# Tuning a minibinder against the thioesterase PaaI

The target is hydroxyphenylacetyl-CoA thioesterase PaaI from Actinomycetes, and the sequence used here may be one domain of it.

Target sequence: MWADDRASAGLGIECLDVRHEDGLGAATARMPVTESMVNGHDICHGGFIFALADSAFALACNAGGSLTVAATCDISFVTAARRDDVLVAVARERTTYGRNGITDVTVTRQSDGAVIAEFRGRSRSVGAPTAARTSAPALECRPGSHRPDGDH

The site combines helical and strand surfaces of the target. The helical part includes A7, L11, S36 and the stretch from G46 to S55, with N39 and H45 in nearby loops. The strand part includes V69 to I75, R122 and R124. The binder has 78 residues and meets this site with two helices and the loop between them.

Starting binder: SYDESLKALLEKIYSLLEAQRKYGAEELSPEERRRFLRMMYRIVEEILNYTDDEEVKSMAREVIKLVEEMLREVDASS

The predicted pose of the binder on its target:
């Protein structure tokens, strides 16, 4: 699901980092706002911001190896995004309980850190564990993150 | 291209809807299901108003049909 999310690739959503630590997943994804994503007022259509947040959510909740799907989610749009903005989604699982999980995603504009949207997803584990989720820190992301602070 | 971006968005929404239909119903109240489905409906309806591409329109109409069918299923189970 997360590694094979072809729709995310078609939107230019790039996975920067996936981690699973202390039983909780986290992920960072990035998406440039292109001319094809904005309305006549040069404002990014909320559906694309939603898609970015959902992709980061899916990466985080699948980071532990069990096939995990969205049961529901909600998004609140805080600040408009505009053409040529670069959006960064940081997803963090807050808790898991049985087959369920709750993940928060914050979408920010890379240039100034403005909060673009807040997203909460509820997930459900529906499959048998895979080896990749139980052992791998980064599932289909490149090593090394594209974090603003640059670690090299 | 922007038409490819809209197609990719619609594919993601469609996959999310199918996964929730198959896996999520046991854990959600009817109210939670309706809220999610209405959010999806609004997003896809805006795409229909945004595009002139007939393939994108056709895809969006298929997704709306799925959302409407899922809403009827929620209502029938209440």
């Amino acid at each position: 699901m997360w590694a094979d999310d072809r729709a995310s690739a078609g939107l230019g959503i790039e996975c920067l980092d996936v981690r699973h630590e202390d039983g909780l997943g986290a992920a960072t994804a990035r998406m440039p706002v292109t001319e094809s994503m904005v309305n006549g007022h040069d404002i990014c259509h909320g559906g694309f911001i939603f898609a970015l947040a959902d992709s980061a959510f899916a990466l985080a909740c699948n980071a532990g190896g069990s096939l995990t799907v969205a049961a529901t989610c909600d998004i609140s749009f805080v600040t408009a995004a505009r053409r040529d903005d670069v959006l960064v989604a940081v997803a963090r699982e807050r808790t898991t309980y049985g087959r369920n999980g709750i993940t928060d995603v914050t979408v920010t504009r890379q240039s100034d850190g403005a909060v673009i949207a807040e997203f909460r997803g509820r997930s459900r584990s529906v499959g048998a564990p895979t080896a990749a989720r139980t052992s791998a820190p980064a599932l289909e992301c490149r090593p090394g993150s594209h974090r603003p602070d640059g670690d090299h | 291209s922007y038409d490819e971006s809209l197609k990719a968005l619609l594919e993601k929404i469609y996959s999310l809807l199918e996964a929730q239909r198959k896996y999520g119903a046991e854990e959600l109240s009817p109210e939670e299901r309706r809220r999610f489905l209405r959010m999806m409906y609004r997003i896809v309806e805006e795409i229909l108003n945004y595009t002139d591409d007939e393939e994108v329109k056709s895809m969006a109409r298929e997704v709306i049909k799925l959302v409407e069918e899922m809403l009827r299923e929620v209502d029938a189970s209440s």

All structures and changes in binding described here are computed, not measured. Each candidate makes one or two swaps in the incumbent, the best design so far.

## The first helix

The first candidate combines Y2→M and A19→L, and its predicted hold on the target is essentially unchanged. Binder M2 keeps the tyrosine's contact with target S36 and also reaches M37, while binder L19 settles against target V69, which alanine only grazes. The extra packing brings no clear return, so the starting design remains the incumbent.

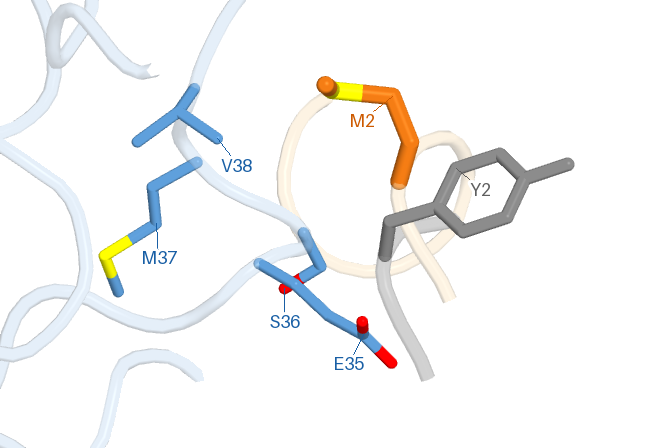
Binder Y2→M beside target S36 and M37, with the old side chain gray, the new one orange and target residues blue. The close-ups each come from a single predicted structure, whose polar contacts are dashed; only those that persist from model to model count as bonds in the text.

If L16→M is made, binding is likely to be poorer. Both side chains lie against target F50 and D54, so the contacts do not explain the loss. Branched leucine may fit this spot better than the more flexible methionine, and L16 stays.

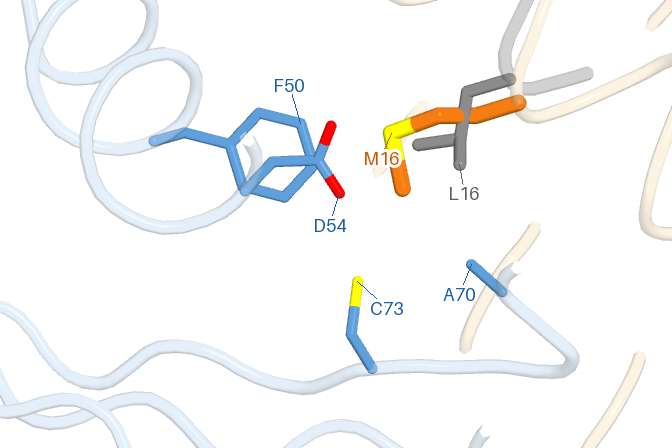
Binder L16→M with target F50, D54, A70 and C73.

## The second helix

Introducing E32→R and Y50→A is predicted to weaken binding. Binder E32 forms a salt bridge with target R122, and arginine replaces that attraction with two positive charges close together. Farther along the helix, binder Y50 hydrogen bonds to the backbone of target V38 and rests on N39, whereas alanine makes no lasting contact. Either loss could matter, and neither swap is kept.

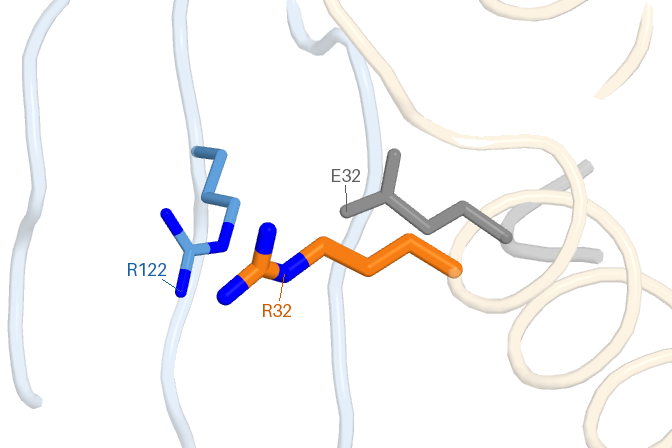
Binder E32→R next to target R122.

In the variant with E32→Q and Y50→M, the modelled hold is weaker. Neutral glutamine avoids charge repulsion but only brushes target R122. Methionine finds target H45 and F48, yet has no hydroxyl to preserve the tyrosine's hydrogen bond, and binder S5 loses touch with target F48. The two effects cannot be separated, and the incumbent stands.

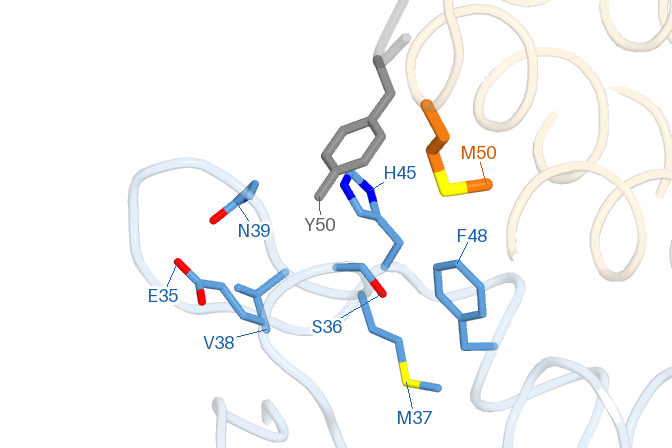
Binder Y50→M among target V38, N39, H45 and F48.

With M40→Y, binding is likely to be far poorer. The tyrosine still meets target F50, and binder M39 now does too, but several other contacts disappear: binder A8 leaves target A7, binder L16 leaves target F50, and binder L28 leaves target T72. Such scattered losses suggest that a bulky ring here changes how the whole binder sits. The swap is dropped.

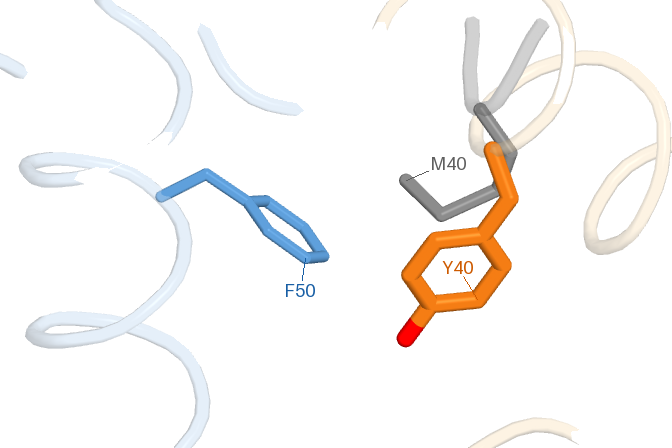
Binder M40→Y beside target F50.

## Around the target's strand

If Q20→G is introduced, binding is expected to stay about the same. The glutamine, late in the first helix, only skims target A70, A71 and T72, and glycine remains marginally in touch with the first two. The side chain appears to contribute little in this design, but removing it offers no advantage, so Q20 stays.

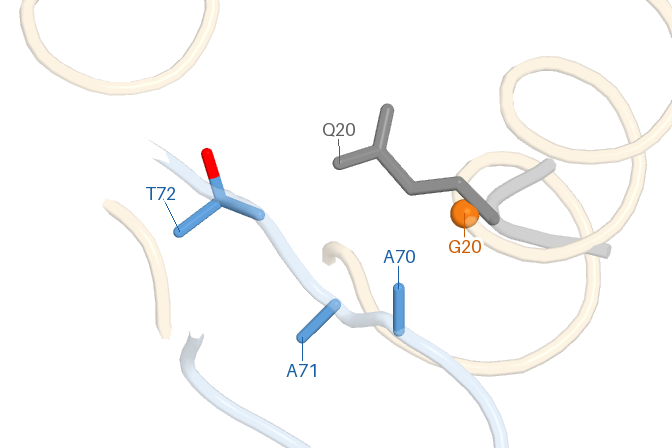
Binder Q20→G opposite target A70, A71 and T72.

In the variant with L28→V and M40→E, the predicted hold is stronger. In the binder's loop, V28 sits against target A71 as well as T72, where leucine meets only T72. Binder E40 keeps the contact with target F50, presumably through the nonpolar stem of its side chain, and binder M39 trades target C73 for F50. The pair may let the binder seat more comfortably, though neither swap can be credited alone. Both enter the new incumbent.

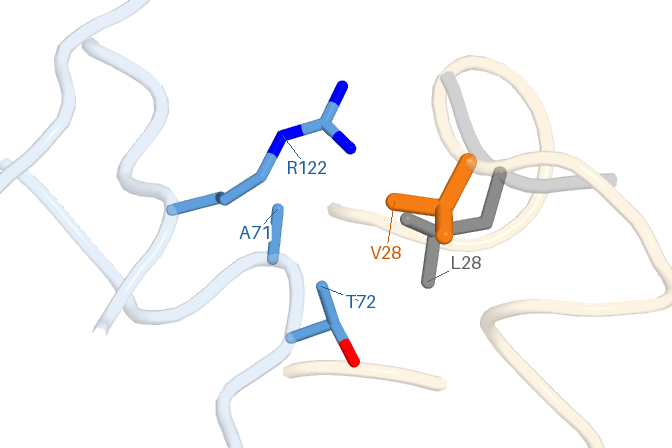
Binder L28→V with target A71, T72 and R122.

## The target's helices and adjoining loops

If A8→M and I43→V are made, binding is likely to be far poorer. On the first helix, binder M8 adds target G10 to alanine's contacts with A7 and L11. On the second, binder I43 rests on target F50, but the shorter valine loses that contact and merely grazes target G47. Crowding at one position, a gap at the other, or both could be responsible. The pair is discarded.

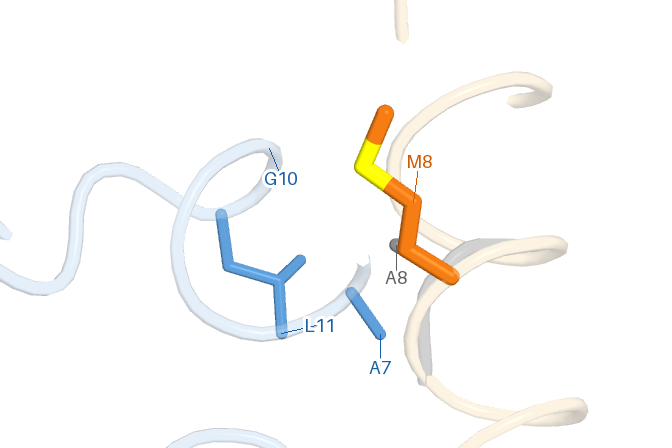
Binder A8→M against target A7, G10 and L11.

Introducing E46→A and Y50→V is predicted to weaken binding. In the incumbent, binder E46 and Y50 both lean on target H45, and the tyrosine also hydrogen bonds to target N39. Alanine hardly reaches the histidine, and valine has no stable partner. Shortening both side chains seems to loosen this end of the second helix despite new contacts elsewhere, so the originals stay.

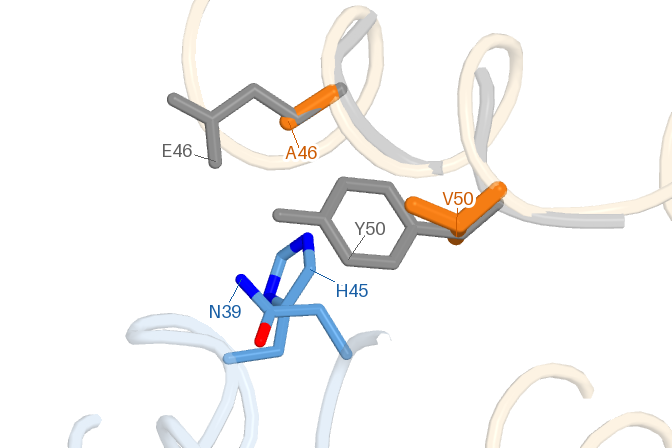
Binder Y50→V and E46→A near target N39 and H45.

In the E46→L variant, the computed hold is far weaker. Leucine lies against target H45 just as glutamate does, while binder A8 loses target A7 and binder M39 regains target C73. These shifts hardly account for so large a drop. The histidine may favor a polar partner, since E46 hydrogen bonds to it in the starting design. Glutamate is retained.

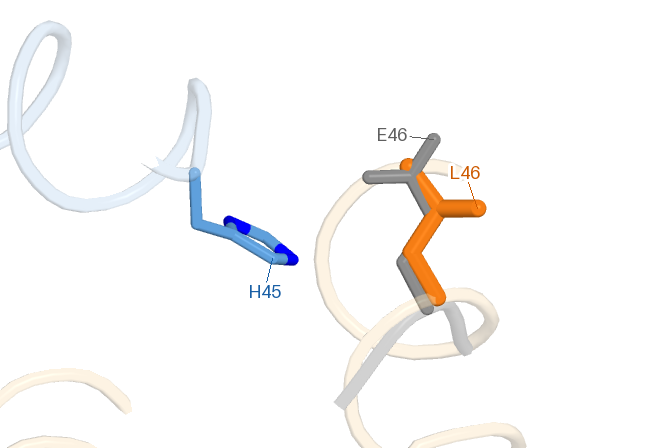
Binder E46→L beside target H45.

If L9→Y and V28→W are made, binding is likely to be far poorer. Binder L9 normally nestles against target G47 and F48, and binder V28 against target A71 and T72. The candidate cannot be placed reliably on the target, so its contacts are unknown. Large aromatic rings plausibly overfill one or both spots, and neither is kept.

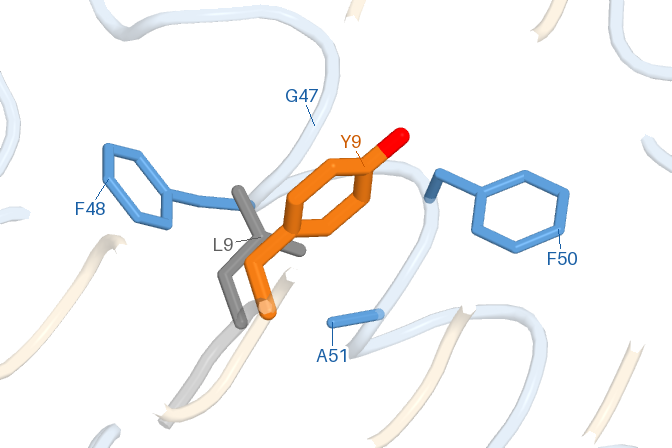
Binder L9→Y with target G47, F48, F50 and A51.

Introducing L9→H and Y14→Q is predicted to weaken binding greatly. Again, no trustworthy arrangement of the complex emerges. Binder Y14 only brushes target M1 in the incumbent, so suspicion falls on the polar histidine replacing leucine against target G47 and F48. That swap is not tested alone, however. The incumbent stands.

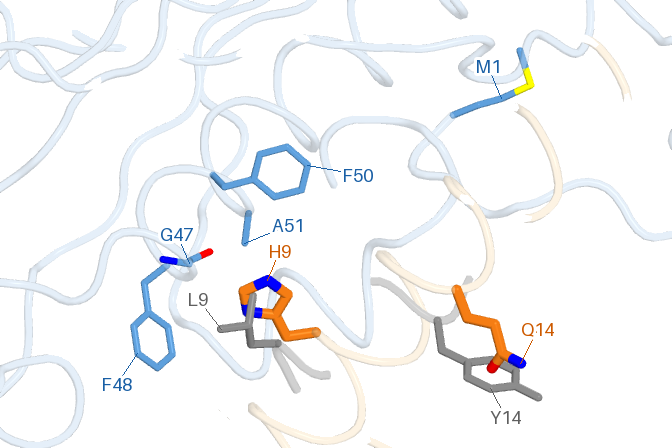
Binder L9→H and Y14→Q with target M1, G47 and F48.

## Near the target's amino terminus

In the S15→R variant, the modelled hold is about the same. Serine, midway along the first helix, barely reaches target A3, whereas arginine forms a salt bridge with target D4. A charge pair at the rim may only repay the cost of shedding water and ordering a long side chain. S15 stays.

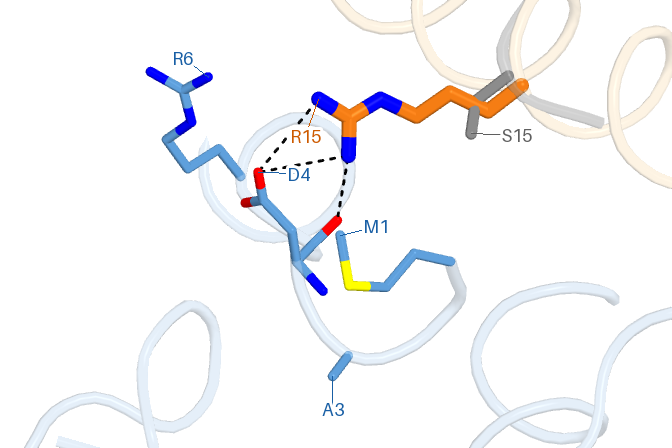
Binder S15→R near target A3, D4 and R6.

If E11→N is made, binding is likely to be comparable. Glutamate and asparagine each make only glancing contact with target M1, which suggests that the negative charge here does little for the interface. The swap is not carried forward.

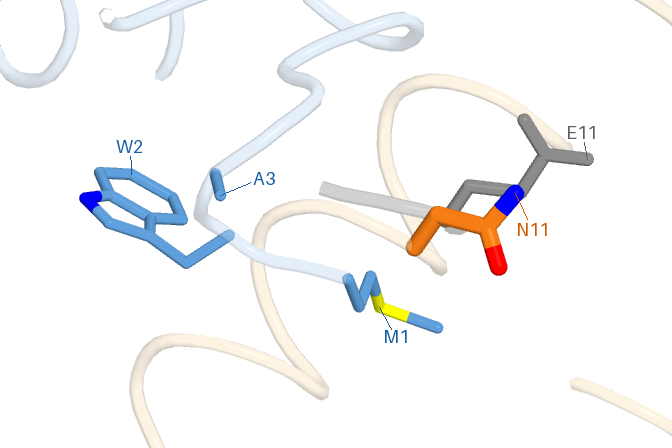
Binder E11→N near target M1, W2 and A3.

With E11→K and R35→P introduced, binding is expected to weaken. The lysine comes to rest on target W2, while proline gives up arginine's faint contact with target D74, and binder V28 loses target T72. Proline lacks the backbone NH that helical hydrogen bonding needs, so distortion of the second helix is a plausible cause, although the lysine cannot be ruled out. Both are dropped.

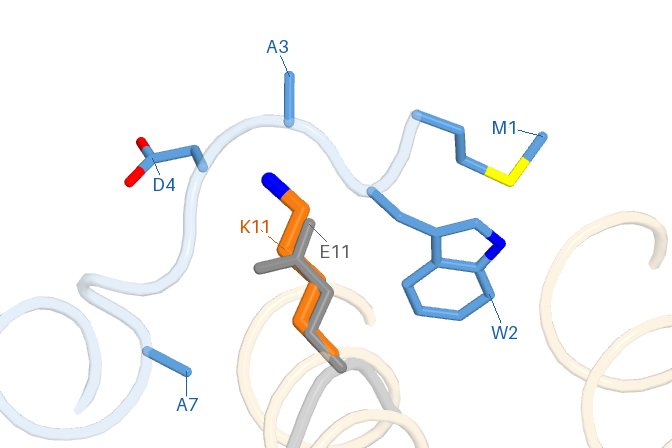
Binder E11→K beside target M1, W2 and D4.

In the variant with S5→L and A8→P, the predicted hold is stronger. Binder S5 hydrogen bonds to target S36 and touches F48. Leucine gives up that bond but spreads across target L11, S36, M37 and F48, a largely nonpolar patch. Binder P8 keeps target A7 and loses L11, and proline may be easier to accommodate this early in the first helix. Covering the patch is a reasonable explanation, though the swaps are not separated. Both join the incumbent.

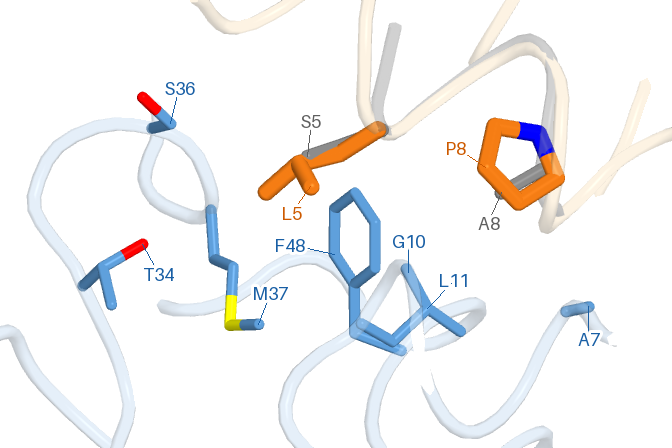
Binder S5→L and A8→P with target A7, L11, S36, M37 and F48.

## The second helix against the strand

If M39→L is made, binding is likely to be better. Binder M39 touches target F50, C73, D74 and I75, while leucine keeps only the hydrophobic F50 and I75. Binder E27 also loses its contact with target N100. A compact, less flexible side chain may suit this spot well enough to outweigh its shorter reach. This candidate becomes the incumbent.

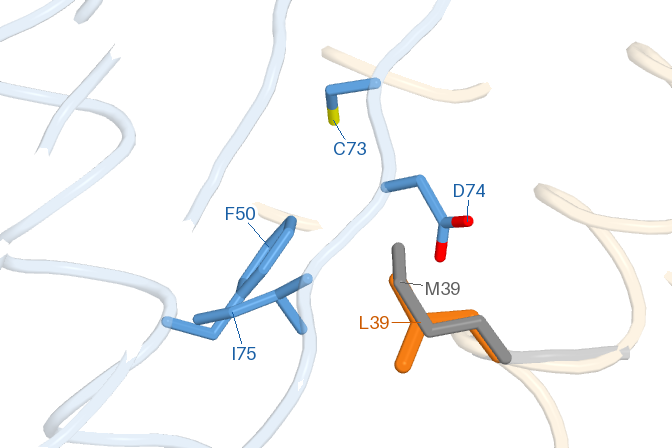
Binder M39→L among target F50, C73, D74 and I75.

Introducing S15→R and F36→H is predicted to weaken binding sharply. This time the arginine only grazes target D4. Histidine keeps phenylalanine's contact with target C73 and adds T72, but binder Q20 loses its hydrogen bonds to target A71 and T72, and the backbone of binder E27 loses its bond to target R122. A new salt bridge from binder E26 to target R124 does not compensate. Because S15→R alone makes little predicted difference in an earlier incumbent, the histidine is the likelier cause. Neither swap is kept.

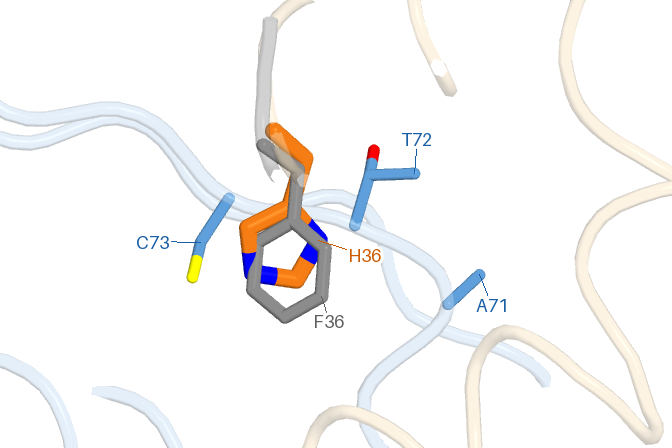
Binder F36→H with target A71, T72 and C73.

## The whole interface

The best design carries S5→L, A8→P, L28→V, M39→L and M40→E. It is predicted to bind far better than the start, and its interface is modelled with confidence.

Final binder: SYDELLKPLLEKIYSLLEAQRKYGAEEVSPEERRRFLRLEYRIVEEILNYTDDEEVKSMAREVIKLVEEMLREVDASS

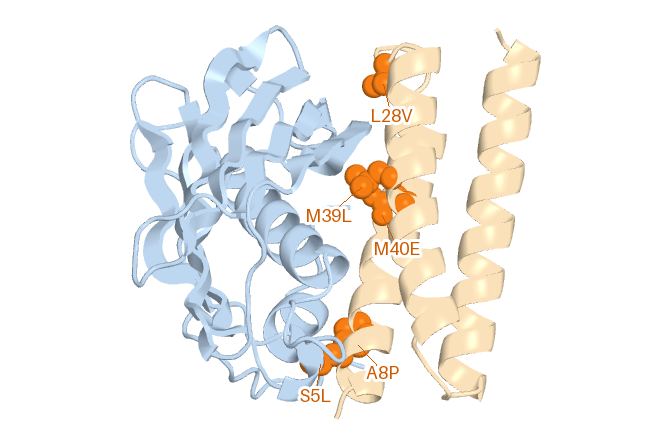
The final complex, with the target pale blue, the binder pale orange and side chains that differ from the start as orange spheres.

The predictions favor medium-sized aliphatic side chains at the center: binder L16, L39 and I43 around target F50, L9 against target G47 and F48, and L5 on the patch around target L11 and M37. Along the strand, they favor a compact V28 and a nonpolar ring at binder position 36. Binder position 40 accepts glutamate, at least alongside V28.

Around this center, the favored design pairs binder E32 with target R122, binder E46 with target H45, and binder Y50 with target N39 and H45. Binder K12, never varied, forms a salt bridge with target D54. Single swaps support the preferences for L16, L39 and E46, while the others rest on paired swaps.

The predictions argue against tyrosine at binder position 40, methionine at 16 and leucine at 46. Less directly, they disfavor rings at 9 and 28, loss of the acid at 32, proline at 35, histidine at 36, and smaller side chains at 43 and 50. Extra contacts at the rim, as at binder positions 2, 15 and 19, bring no clear predicted gain.